# A minibinder on the helical face of a DUF357 protein

The surface our binder covers belongs to a DUF357 domain-containing protein. It is mostly helical, with aromatic and aliphatic side chains bordered by charged ones. The binder has 94 residues and meets it chiefly through its first and third helices.

Target sequence: MDEKTRIEKDIIMFEENIKHINKKMLTNRQKKIVELASQYYEDTKYYTKKKDYFTAFGCVNYAHGLLDVILQTTTQRDEPYES

Starting binder: PSRARRVLAFVESMYRGVEIVAEELGEEYRREAEAALDELLELAQRLVRRDPSLREDGGDPPDAGDLSDEERAEVQRILRRVNRAIARALRRLQ

Every structure and outcome here is a computer prediction, not a measurement. Each mutant is compared with the parent sequence, meaning the best design so far, and all mutations are in the binder.

## Contacts along the binder's helices

Does R6N with L93M compromise recognition of the target? Result: No, predicted recognition is essentially unaffected. In helix 1, Arg6 only grazes the target's Tyr47, Lys50 and Asp52, whereas Asn6 rests against Tyr47 and hydrogen-bonds to Asp52. At the end of helix 3, Met93 reaches the target's Arg29, where Leu93 has no lasting contact. These additions bring no net gain, so the parent sequence stays.

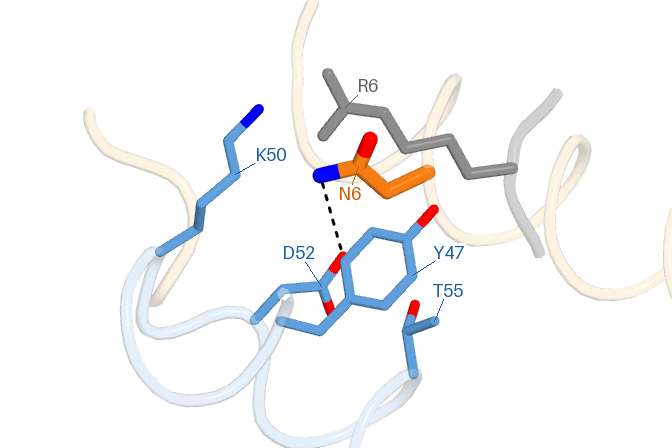
R6N near the target's Tyr47, Lys50 and Asp52, with the old side chain gray, the new one orange and target residues blue. Here and below, any dashes link polar atoms that lie close in one sampled model; the discussion ignores those that don't recur across predictions.

Do L47I and V75T together make the binder stick better? Result: No, modelled binding stays roughly where it was. In helix 2, Ile47 loses the contact Leu47 makes with the target's Phe54. In helix 3, Thr75 lies against the target's Phe57 just as Val75 does, plausibly because the two have similar shapes. We keep neither mutation.

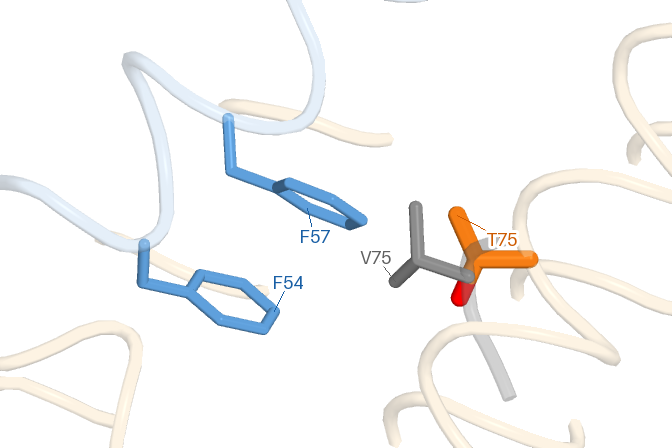
V75T beside the target's Phe54 and Phe57.

Does the F10L mutant bind more tightly or more loosely than the parent sequence? Result: Neither; it is predicted to bind about as well. Phe10, in helix 1, covers the target's Tyr40, Gly58 and Cys59. The smaller leucine keeps Gly58 and picks up Thr55, which may offset its losses. Phe10 stays.

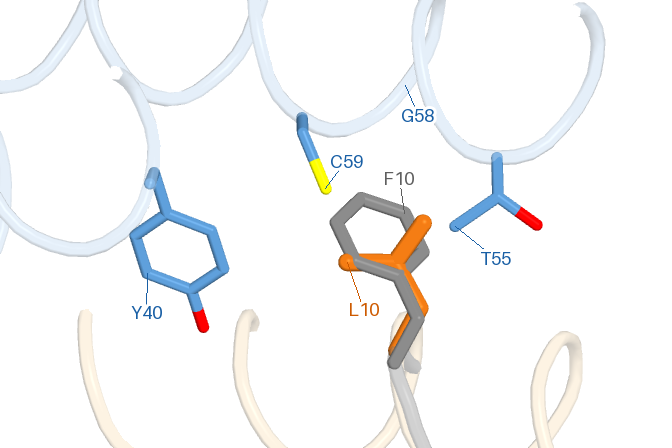
F10L among the target's Tyr40, Thr55, Gly58 and Cys59.

## The loop and neighbouring helices

What do A64W and R72M together mean for target engagement? Result: Weaker engagement is predicted, and we drop both. In the parent sequence, the loop residue Ala64 brushes the target's Lys51. Arg72, in helix 3, forms a salt bridge with the target's Glu3 and lies against its Arg6 and Phe57. Methionine cannot form that bridge, and tryptophan adds considerable bulk. However, the mutant cannot be placed reliably on the target, and we cannot say which mutation is responsible.

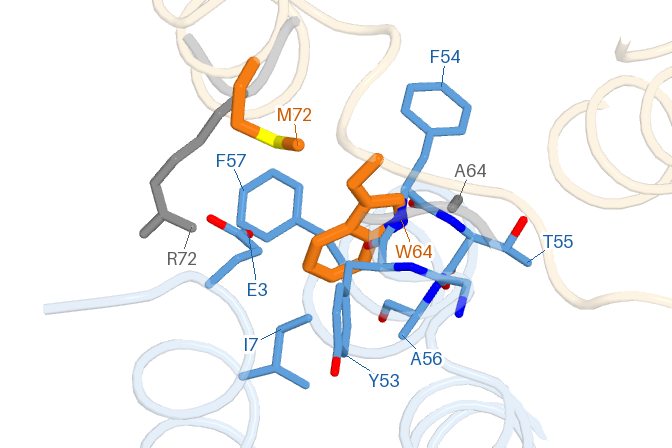
A64W and R72M laid onto the earlier design's pose, near target residues including Glu3, Phe54 and Phe57.

Does L47I alone compromise recognition? Result: No, computed recognition is about the same. This time Ile47 keeps the contact with the target's Phe54. Since the outcome is similar with or without it, that contact probably contributes little. Leu47 stays.

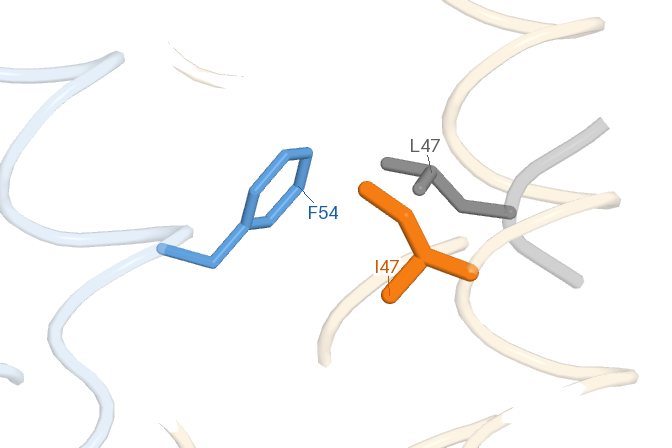
L47I next to the target's Phe54.

## The margins and middle of the interface

Does E23Q make the binder stick better? Result: No, predicted binding hardly moves. Neither glutamate nor glutamine at this helix 1 position holds a contact with the target, so removing the charge presumably has little to act on. The parent sequence is retained.

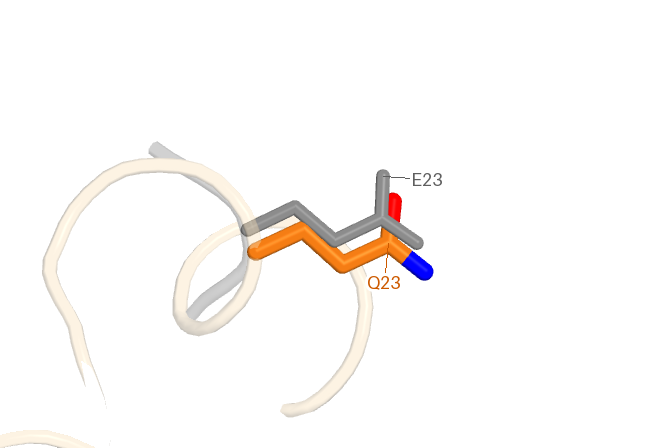
E23Q, with the old binder laid onto the new pose and no target residue close enough to draw.

With E23M and L79Y, is binding tighter or looser? Result: Neither, according to the prediction. Position 23 still makes no lasting contact. In helix 3, Leu79 touches the target's Asn61, and the larger Tyr79 touches Gly58 as well. The pair is tolerated but not carried forward.

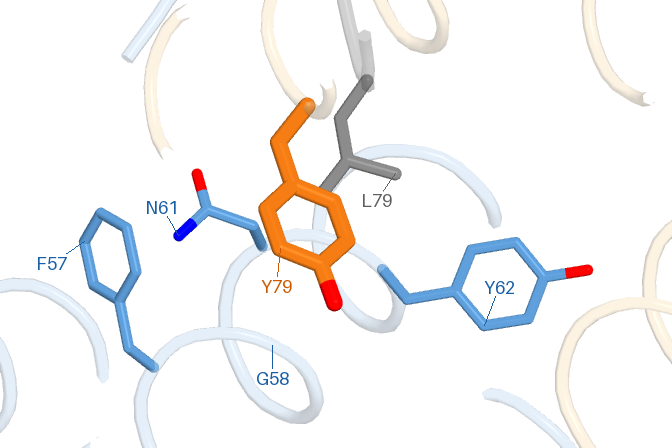
L79Y beside the target's Phe57, Gly58, Asn61 and Tyr62.

What should we expect of L93F? Result: Probably no change in engagement. Like methionine earlier, phenylalanine reaches the target's Arg29. A contact so near the binder's end may be too exposed or mobile to matter, and we keep Leu93.

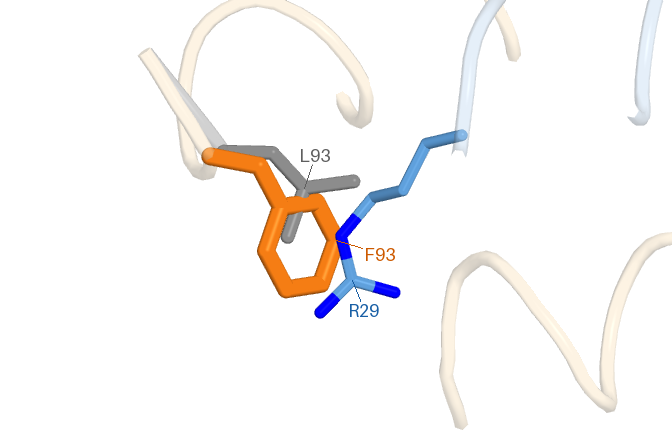
L93F near the target's Arg29, with the old binder laid onto the new pose.

Does G17D with Q76L compromise recognition? Result: No, predicted recognition improves greatly, and this mutant becomes the parent sequence. Gly17, in helix 1, only skims the target's Leu36 and Tyr62. Asp17 sits against Leu36 and Tyr40 and hydrogen-bonds to the latter. In helix 3, Leu76 keeps Gln76's contact with the target's Phe57 and adds Asn61. Elsewhere, the binder's Arg6 gains a salt bridge to the target's Asp52, and its Asn83 reaches Tyr62.

Both mutations make chemical sense: aspartate offers a hydrogen-bond acceptor where glycine has no side chain, and leucine gives an aromatic ring a nonpolar neighbour. Because they arrive together, we cannot divide the credit.

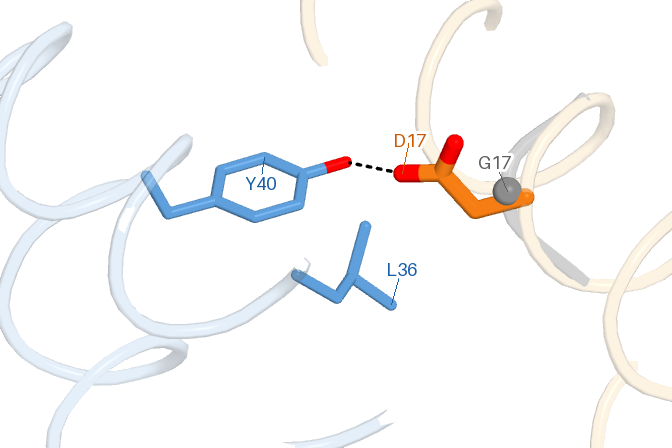
G17D beside the target's Leu36 and Tyr40, with the old binder laid onto the new pose.

Does I86V make the binder stick better? Result: Yes, it improves predicted binding, and we carry it forward. In helix 3, Ile86 now only brushes the target's Ile33, Tyr62, Leu66 and Val69, while Val86 settles against Ile33. Losing one methyl group may let the helix seat better in this hydrophobic patch. The gain comes even though the binder's Arg6, Phe10 and Glu24 lose contacts with the target's Tyr47, Tyr40 and Arg29, respectively.

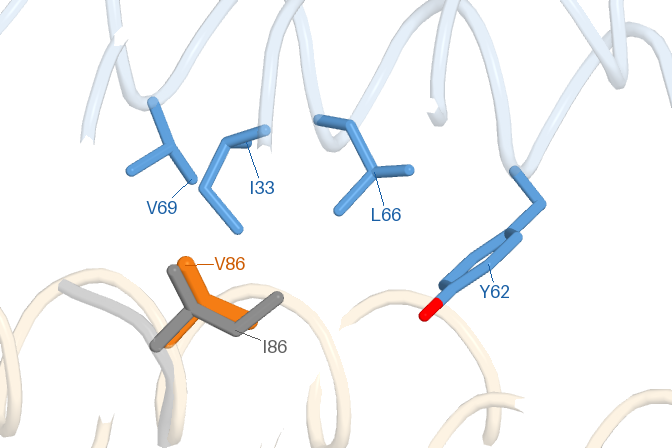
I86V among the target's Ile33, Tyr62, Leu66 and Val69.

## Around the target's Phe54 and Phe57

Is the R3L mutant a tighter or a looser binder? Result: Tighter in the model, so it becomes the parent sequence. Arg3, early in helix 1, forms a salt bridge with the target's Asp52 in the starting design, but by now has no lasting partner. Leu3 lies against the target's Phe54, which the binder's Phe10 now reaches too. Enclosing that ring in nonpolar side chains seems to outweigh two lost contacts: binder Leu67 with target Phe57, and binder Arg72 with target Arg6.

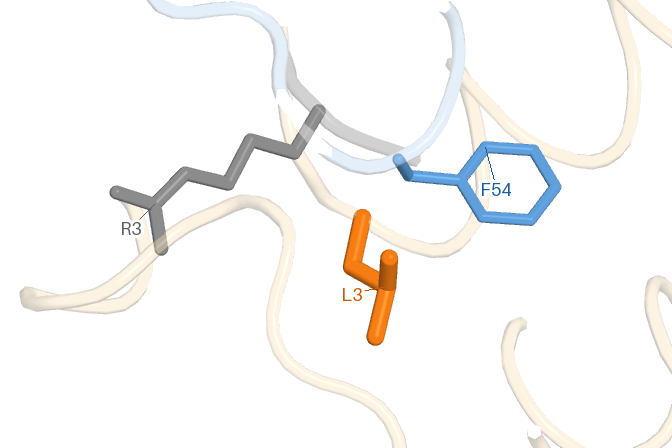
R3L next to the target's Phe54.

What does F10L do to engagement in this parent sequence? Result: Much weaker engagement is predicted, and Phe10 stays. The ring spans the target's Phe54, Gly58 and Cys59, whereas leucine holds only Phe54. A new hydrogen bond from the binder's Ser13 to the target's Tyr40 does not make up the difference.

Recall that this same mutation is neutral in the starting design. There leucine still reaches Gly58, and here it does not, suggesting that the interface has come to depend on the ring's reach.

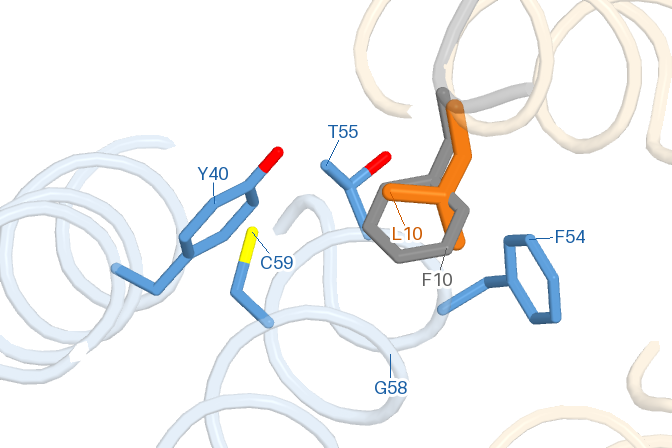
F10L near the target's Tyr40, Phe54, Thr55, Gly58 and Cys59.

Does R72K compromise recognition? Result: No, modelled recognition is about the same. Lysine preserves the salt bridge to the target's Glu3 and the contact with Phe57, along with the nearby like charge of the target's Arg6. Either long, positive side chain appears to serve, and Arg72 stays.

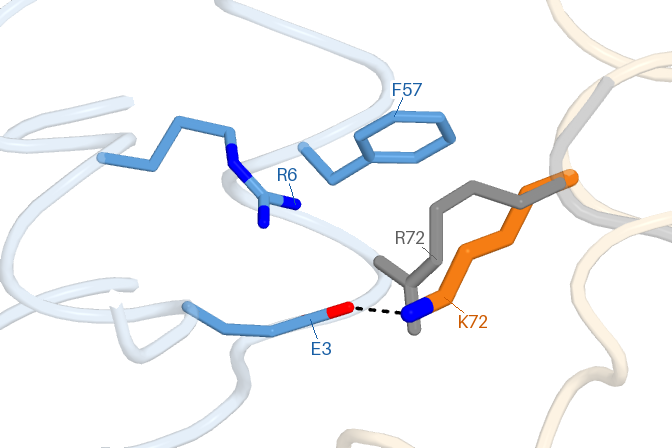
R72K among the target's Glu3, Arg6 and Phe57.

## Along the third helix

Does V86I make the binder stick better? Result: No, it makes predicted binding worse, so we keep valine. Isoleucine trades the steady contact with the target's Ile33 for glancing ones with Ile33, Tyr62, Leu66 and Val69. Both directions of this swap agree, supporting the idea that the smaller side chain fits better.

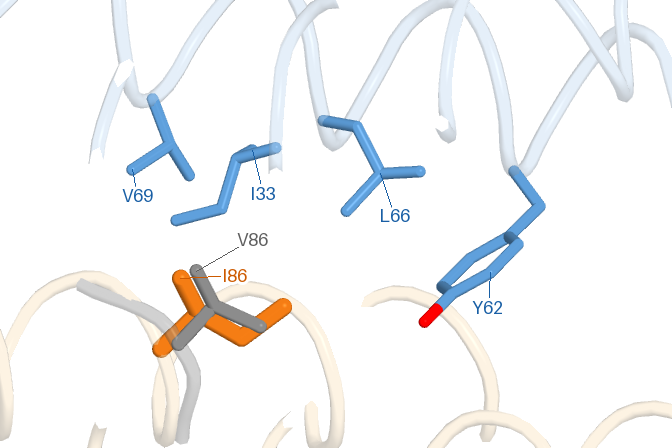
V86I facing the target's Ile33, Tyr62, Leu66 and Val69.

Does L79F tighten or loosen binding? Result: It is predicted to loosen it greatly, and Leu79 stays. Leucine now lies against the target's Gly58 and Tyr62, and phenylalanine keeps both while adding Asn61. But the binder's Leu3 and Phe10 both leave the target's Phe54, gaining Asp52 and Thr55 respectively, while its Leu40 moves onto Phe54.

The ring may be displacing helix 1. Bulk alone cannot be the explanation, since tyrosine is tolerated here in the starting design, alongside E23M. The cost probably depends on how the current parent sequence sits.

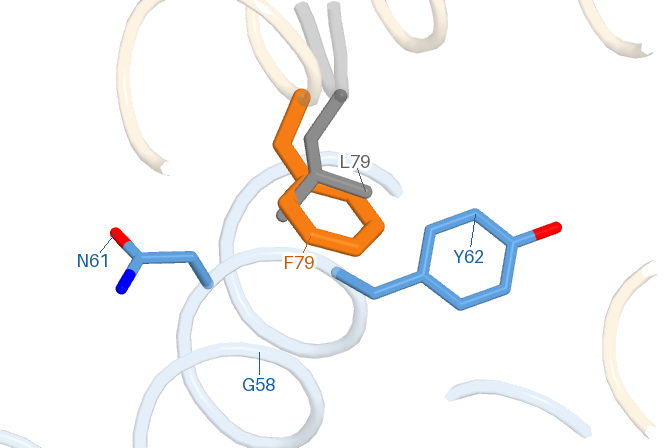
L79F beside the target's Gly58, Asn61 and Tyr62.

What follows from L93R? Result: Probably no change in engagement, and Leu93 stays. Leucine touches the target's Arg29 in this parent sequence, and arginine gives up that contact. The binder's Ala89 gains a backbone hydrogen bond to Arg29, while its Glu24 loses a salt bridge to the target's Lys32. These changes may cancel, or this edge may simply matter little.

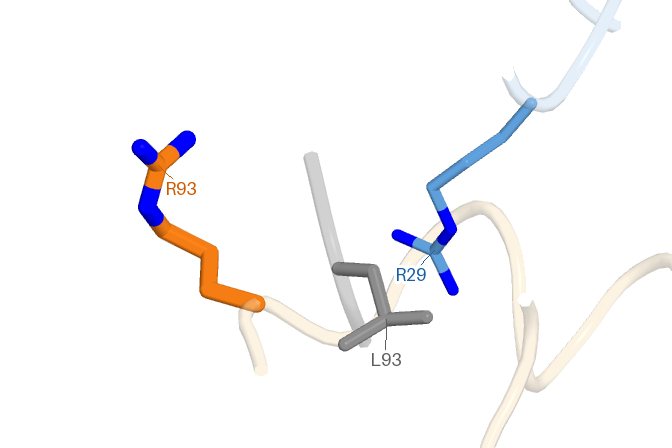
L93R near the target's Arg29.

## The whole interface

The best design overall carries R3L, G17D, Q76L and I86V. It is predicted to bind far better than the starting design, with a confidently modelled interface.

Final binder: PSLARRVLAFVESMYRDVEIVAEELGEEYRREAEAALDELLELAQRLVRRDPSLREDGGDPPDAGDLSDEERAEVLRILRRVNRAVARALRRLQ

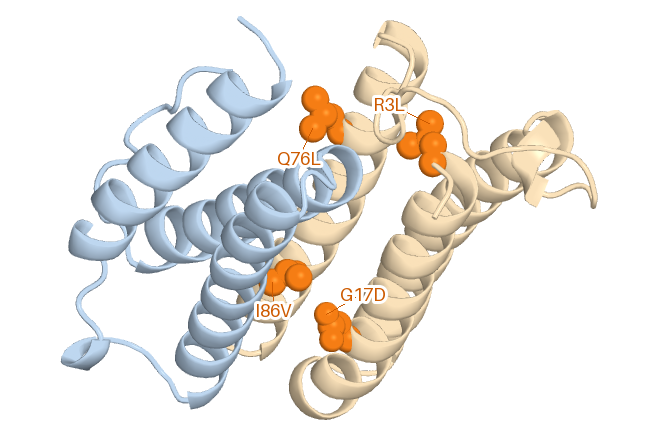
The final complex, with the target pale blue, the binder pale orange and side chains that differ from the start as orange spheres.

So what does this target want? The predictions favor nonpolar cover for its Phe54, supplied by the binder's Leu3, Val7, Phe10 and Leu67, with the ring at position 10 also spanning the target's Gly58 and Cys59. They favor Asp17, hydrogen-bonded to the target's Tyr40, together with Leu76 against its Phe57 and Asn61, although these two are supported only as a pair. Along helix 3, they favor leucine at 79 against the target's Gly58 and Tyr62, and a compact valine at 86 against its Ile33.

The binder's Arg6 and Arg72 pair with the target's Asp52 and Glu3, and lysine does about as well at 72. Positions 23, 47 and 93 appear indifferent to the mutations tried. In the final design, the predictions argue against leucine at 10, phenylalanine at 79 and isoleucine at 86, and in the starting design against combining Trp64 with Met72. Overall, they favor side chains sized to their sites over those that merely touch more of the target.